A surface of hydrophobic side chains on β-strands poses two chemical problems: a binder must cover the nonpolar groups, and it must find hydrogen-bond partners for any backbone it buries. Here that surface belongs to an SDR family NAD(P)-dependent oxidoreductase from Bacillales, and the partner is a 72-residue minibinder. All structures and binding effects described come from calculation rather than experiment.

Target sequence: RNNVQIVTIDLYKVNDIQNAIEKLDKPIDILINCAGNNYFVPALEVSEENWQKIIDVNLKGTFFLSQSIAKKMISDGIKGKIVNIGSQHGVVANGLRAPYCISKFGLIGLTKVLALEWSTFNILVNCVSPTYVKN

Starting binder: SEEKEREVNALELEIAEVVENVDDEDEEAVERAHERIAELSRRILDIYPDEGYKRILVPFTFPGGKPYLQIV

Folding the sequences together gives this model.
Amino acid sequence: RNNVQIVTIDLYKVNDIQNAIEKLDKPIDILINCAGNNYFVPALEVSEENWQKIIDVNLKGTFFLSQSIAKKMISDGIKGKIVNIGSQHGVVANGLRAPYCISKFGLIGLTKVLALEWSTFNILVNCVSPTYVKN
Amino acid sequence: SEEKEREVNALELEIAEVVENVDDEDEEAVERAHERIAELSRRILDIYPDEGYKRILVPFTFPGGKPYLQIV
Repeated sequence: RNNVQIVTIDLYKVNDIQNAIEKLDKPIDILINCAGNNYFVPALEVSEENWQKIIDVNLKGTFFLSQSIAKKMISDGIKGKIVNIGSQHGVVANGLRAPYCISKFGLIGLTKVLALEWSTFNILVNCVSPTYVKN
Repeated sequence: SEEKEREVNALELEIAEVVENVDDEDEEAVERAHERIAELSRRILDIYPDEGYKRILVPFTFPGGKPYLQIV
């Protein structure tokens, strides 16, 4: 039934991510990374601010949240799972959303590296994308 | 076991579709998306009854909201 608990964090700040996860009392078995920002703007007009807003959540925040959760899984003896929610823009490039596409392509690479490194801890890391079937 | 993996993969794909299609600027749509993701996540947990799994969701909220961790 409704065992939903909400914990606010600032995904732009690594320390907030680390502190929020350290304060959790219960083990975490599965992480589903589904936060993300998107903007429609020509590549020639992307500002550093737009770039930062997208990259800091979609890649940096996802990485450090996954890191904190993996550390907790290892400490708690959990054989866990991390599912990264991709996008069609992470497998097929489209115009007008360059930082977003870059972040979603990067998410695939992030997933592969973490899957390799964390297999020895029995932590599964996968990426699921909604519209493009790569098989 | 392979059947359970297929069911989990299908639910994960549904979550990915919800995220891909949500209008970030529509707070009601975002709230509905978060509720749907929580429901789909609960169904994933029901497939793994012996593991006693819990999970963290990191929903996004826009505009003006901060991302939240949902623990289902």

Each replacement is made in the parent sequence, meaning the best binder so far, and is judged against it.

## Mutant 1: Ile71Val

Ile71, in the binder's second strand, lies against target Gln5 and pairs with its backbone. Valine is predicted to be tolerated, leaving the parent sequence in place. The packing disappears but the hydrogen bond survives, suggesting that the extra methyl group contributes little.

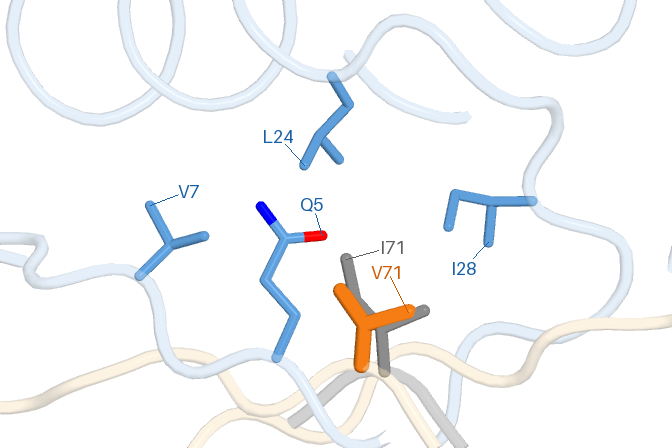
Ile71Val near target Gln5, Val7, Leu24 and Ile28, with the old side chain gray, the new one orange and target residues blue. Here and below, any dashes link polar atoms that lie close in one sampled model; the description keeps to bonds found in a majority of the models.

## Mutant 2: Ile15Ala

In the binder's first helix, Ile15 touches target Ile32 and Ile85. With alanine, predicted affinity holds steady. Both contacts vanish, as does that of binder Leu13 with target Pro130, so this packing appears dispensable.

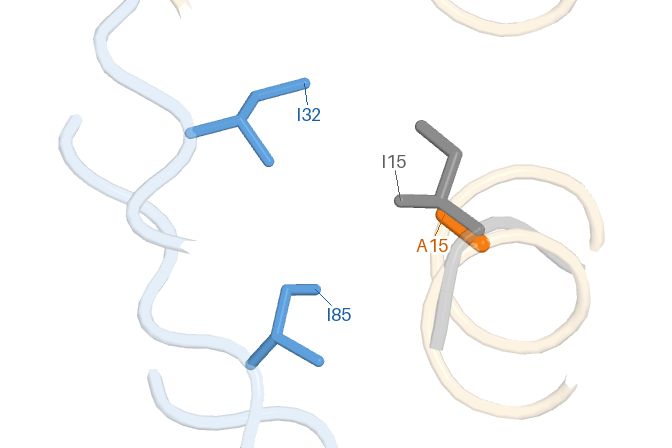
Ile15Ala beside target Ile32 and Ile85.

## Mutant 3: Glu12Arg

Glu12, on the same helix, forms a salt bridge with target Lys81 and rests against Val83 and Val128. The arginine mutant is expected to be a weaker binder. Arg12 touches target Ile32 and Val83, but the bridge is gone and binder Ile15 and Ala16 lose packing. Reversing the charge beside a lysine is the likely cause.

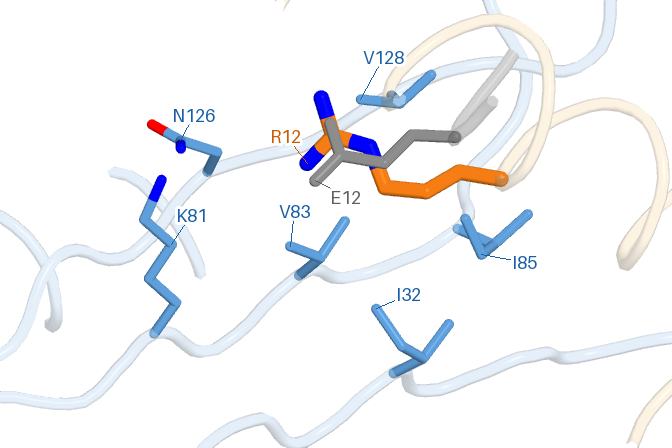
Glu12Arg among target Ile32, Lys81, Val83 and Val128.

## Mutant 4: Ser41Asp

Ser41, in the binder's second helix, only grazes target Ile32. Aspartate is predicted to be severely damaging. No reliable bound structure emerges, so contacts cannot explain the result, although burying a carboxylate against a hydrophobic residue would plausibly be costly.

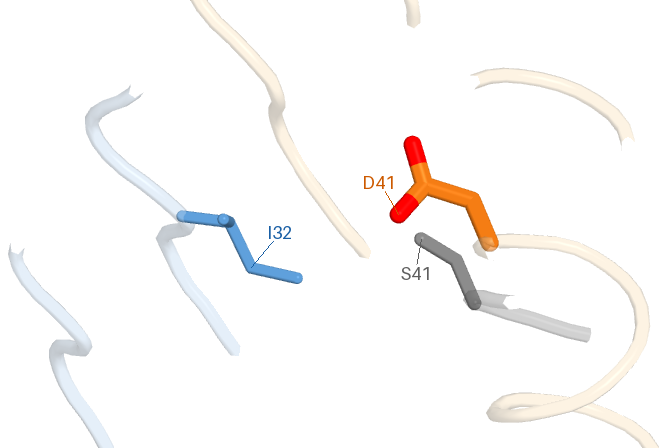
Ser41Asp next to target Ile32.

## Mutant 5: Arg42Asn

The neighboring binder residue, Arg42, lies along target Arg1 and hydrogen-bonds to its backbone. Predicted affinity is about the same with asparagine. The shorter side chain merely brushes target Arg1 and Asn3; a bond to a potentially mobile chain end may have been worth little.

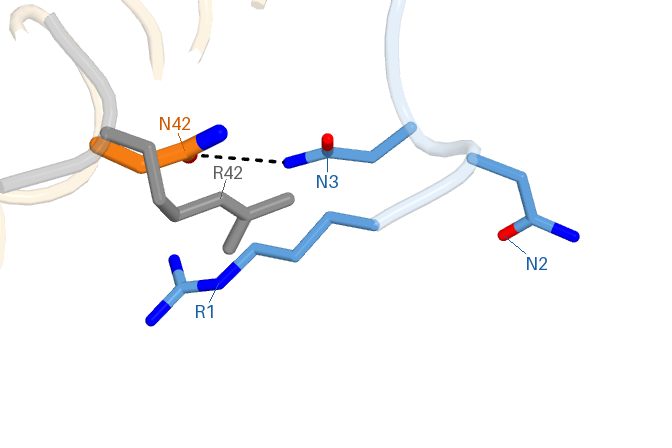
Arg42Asn with target Arg1, Asn2 and Asn3.

## Mutant 6: Tyr68Trp

Tyr68, in the binder's second strand, leans on target Ile6. The tryptophan mutant is expected to bind comparably. Its larger ring makes only glancing contact with target Val7, Thr8 and Ile9, so the added bulk apparently finds no useful pocket.

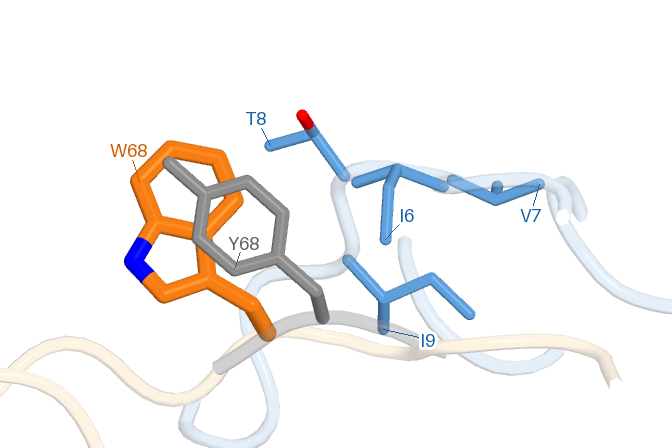
Tyr68Trp alongside target Ile6, Val7, Thr8 and Ile9.

## Mutant 7: Tyr53Ala

From a binder loop, Tyr53 covers target Asp29 and Ile30 and hydrogen-bonds to the Lys79 backbone. Truncation to alanine is predicted to be tolerated. Ala53 scarcely reaches target Asp29, and binder Lys54 loses its backbone bond to that residue. The contacts do not explain why these losses cost so little.

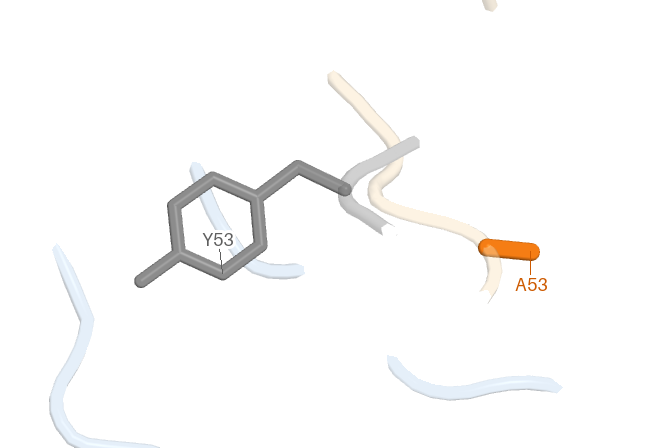
Tyr53Ala, with the old binder superimposed on the new pose.

## Mutant 8: Pro63Glu

Binder loop residue Pro63 has no lasting contact with the target. Glutamate leaves predicted affinity essentially unchanged. It too finds no partner, and probably faces solvent. Elsewhere, binder Thr61 gains contact with target Ala35 while binder Leu13 leaves target Pro130.

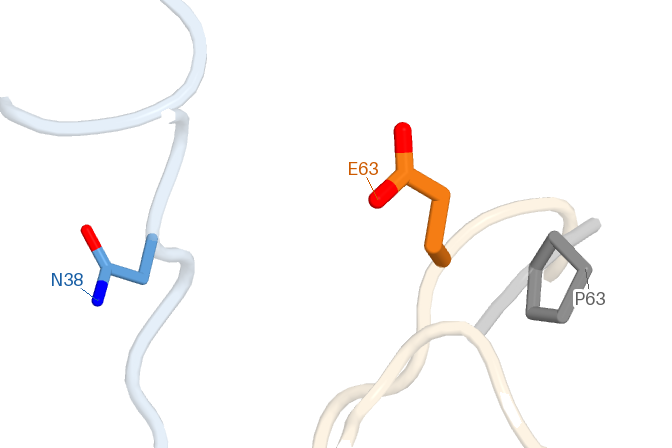
Pro63Glu near target Asn38.

## Mutant 9: Val19Tyr

Val19, in the binder's first helix, sits against target Ile85. Predicted affinity falls with tyrosine. The new side chain reaches target Cys34 and Ala35 and bonds to the Gly36 backbone, but binder Ile15 and Ala16 lose hydrophobic contacts. The large ring may lever the helix out of position.

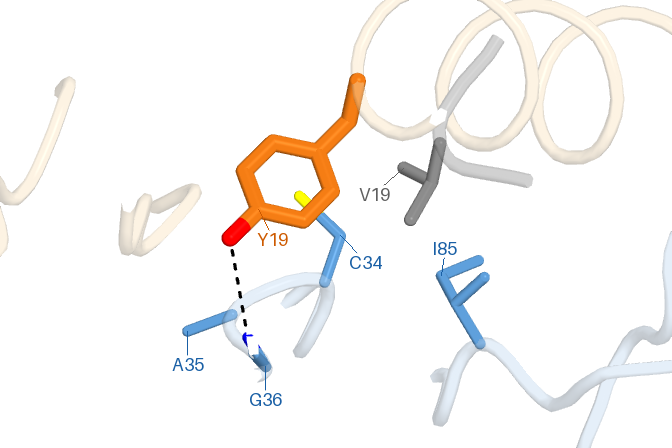
Val19Tyr among target Cys34, Ala35, Gly36 and Ile85.

## Mutant 10: Ile56Pro

Ile56, in the binder's first strand, lightly touches target Ile30 and Ile32. The proline mutant is expected to be a far weaker binder. Its position on the target cannot be modelled with confidence. Proline lacks an amide hydrogen and constrains the backbone, so it probably disrupts the strand.

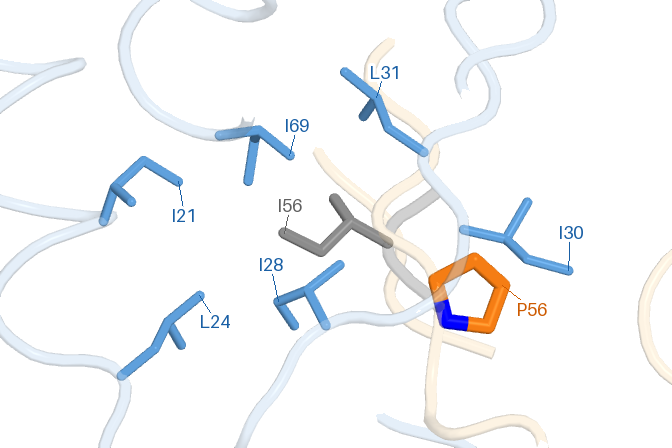
Ile56Pro with target Ile28, Ile30, Leu31 and nearby residues.

## Mutant 11: Pro59Ala

Farther along that strand, Pro59 skims target Cys34 and Ala35. Alanine is predicted to be advantageous, and this mutant becomes the parent sequence. Ala59 makes backbone hydrogen bonds with target Ile32, Cys34 and Ala35, while binder Val58 takes over from Ile15 against target Ile32. Restoring the amide hydrogen likely lets the strands pair more fully.

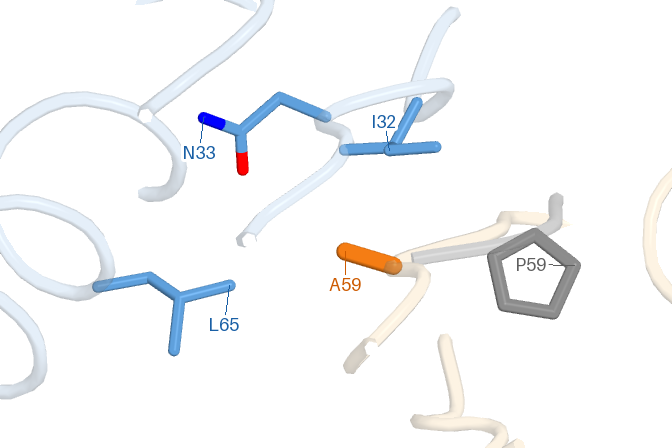
Pro59Ala near target Ile32, Asn33 and Leu65, with the old binder superimposed on the new pose.

## Mutant 12: Ile56Ala

In the new parent sequence, Ile56 rests against target Ile30 and Ile32. Alanine is predicted to be tolerated, but is not retained. It only grazes Ile30, while binder Leu45 and Leu57 gain contacts with target Ile30 and Ile69, respectively. Taken with the proline result, this suggests that backbone geometry matters more here than side-chain size.

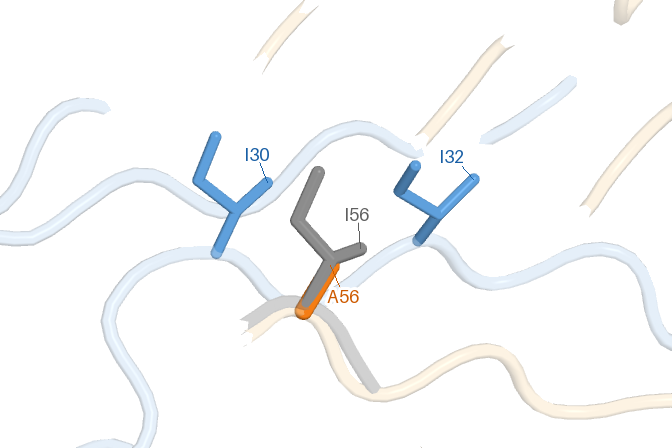
Ile56Ala beside target Ile30 and Ile32.

## Mutant 13: Val8Thr

Val8, in the binder's first helix, has marginal contact with target Lys81. With threonine, predicted affinity falls. The local contact is unchanged, and binder Leu57 gains target Ile69, but binder Tyr48, Tyr53 and Gln70 lose interactions with target Ile30, Lys79 and Ile6, respectively. The hydroxyl may disturb the binder's own packing.

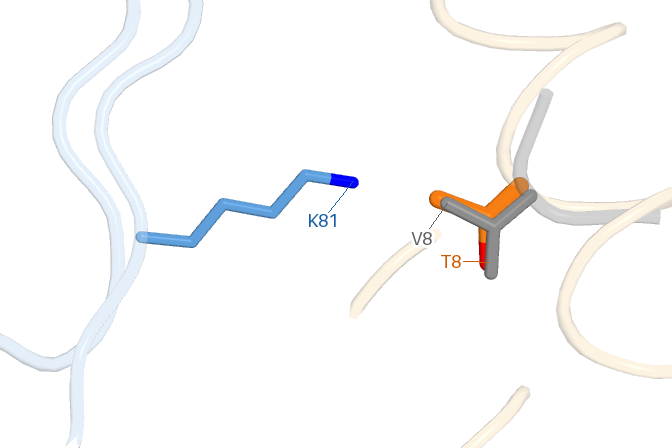
Val8Thr next to target Lys81.

## Mutant 14: Asn21Ser

Asn21 occupies a binder loop without persistent target contact. The serine mutant is expected to bind about as well as the parent sequence. Serine also stays clear of the target, which probably accounts for the indifference.

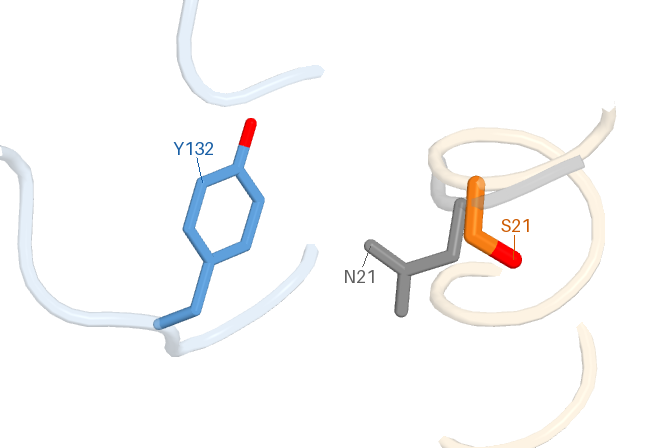
Asn21Ser near target Tyr132.

## Mutant 15: Tyr68Ala

This replacement removes the ring that binder Tyr68 sets against target Ile6. Predicted affinity rises, and the replacement joins Pro59Ala in the parent sequence. Ala68 just brushes target Val7, while binder His34 now meets Ile6. Binder Asn9 and Leu13 gain target Val128 and Ser129, respectively, as binder Glu12, Ile15 and Ala16 shed some packing. Since tryptophan brings no gain, a small residue may let the binder settle in a way that neither ring allows.

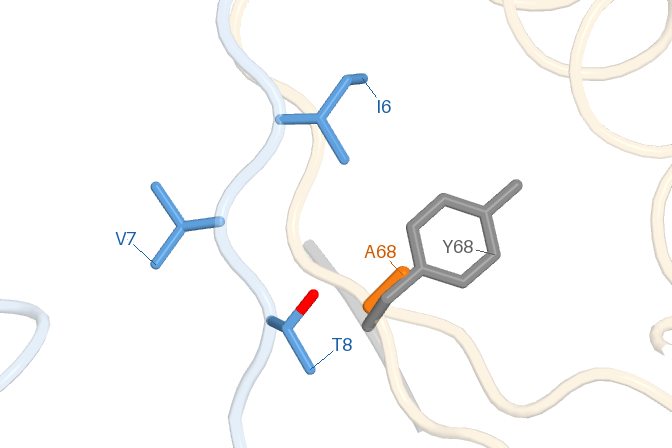
Tyr68Ala alongside target Ile6, Val7 and Thr8.

## Mutant 16: Pro67Ser

Pro67, in the binder's second strand, now contacts target Ile9 and Leu11. The serine mutant is expected to be a stronger binder and is carried forward. Ser67 keeps the Leu11 contact and regains a backbone bond with Ile9 that proline makes in the starting design. Binder Ala16 and Arg42 also meet target Cys34 and Asn2, respectively, and binder Thr61 bonds to the target Gly36 backbone. A less constrained strand may ease these adjustments.

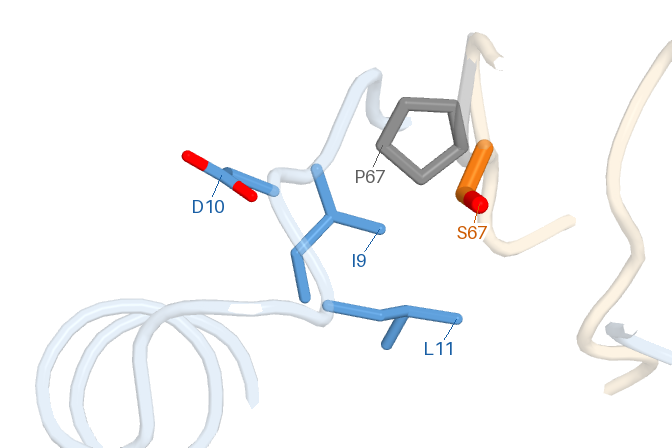
Pro67Ser beside target Ile9, Asp10 and Leu11.

## What the target asks of a binder

The best design combines Pro59Ala+Pro67Ser+Tyr68Ala. Its interface is modelled with confidence, and it is expected to be a far stronger binder than the starting sequence.

Final binder: SEEKEREVNALELEIAEVVENVDDEDEEAVERAHERIAELSRRILDIYPDEGYKRILVAFTFPGGKSALQIV

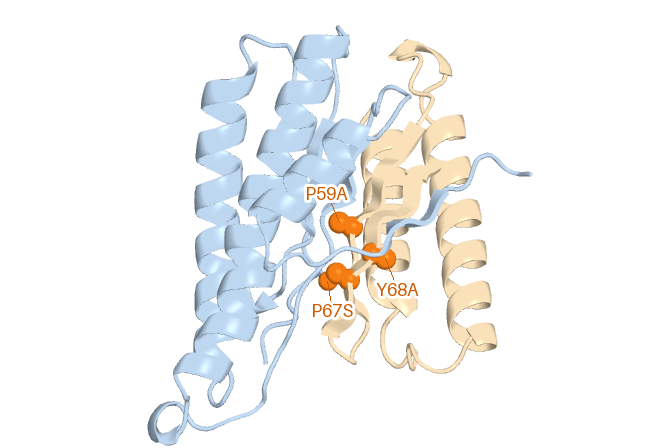
The final complex, with the target pale blue, the binder pale orange and side chains that differ from the start as orange spheres.

The predictions favor an interface built on backbone pairing. Binder Arg55, Leu57 and Ala59 pair along target Asp29 to Ala35, while binder Ser67, Leu69 and Ile71 pair with target Ile9, Val7 and Gln5. Alanine at binder positions 59 and 68 and serine at 67 suit this arrangement, with Leu57 and Leu69 supplying hydrophobic cover. In the first helix, the predictions favor glutamate at 12 opposite target Lys81, and compact, nonpolar valines at 8 and 19.

They disfavor proline at strand positions 56, 59 and 67, aspartate at 41, arginine at 12, threonine at 8 and a bulky ring at 19.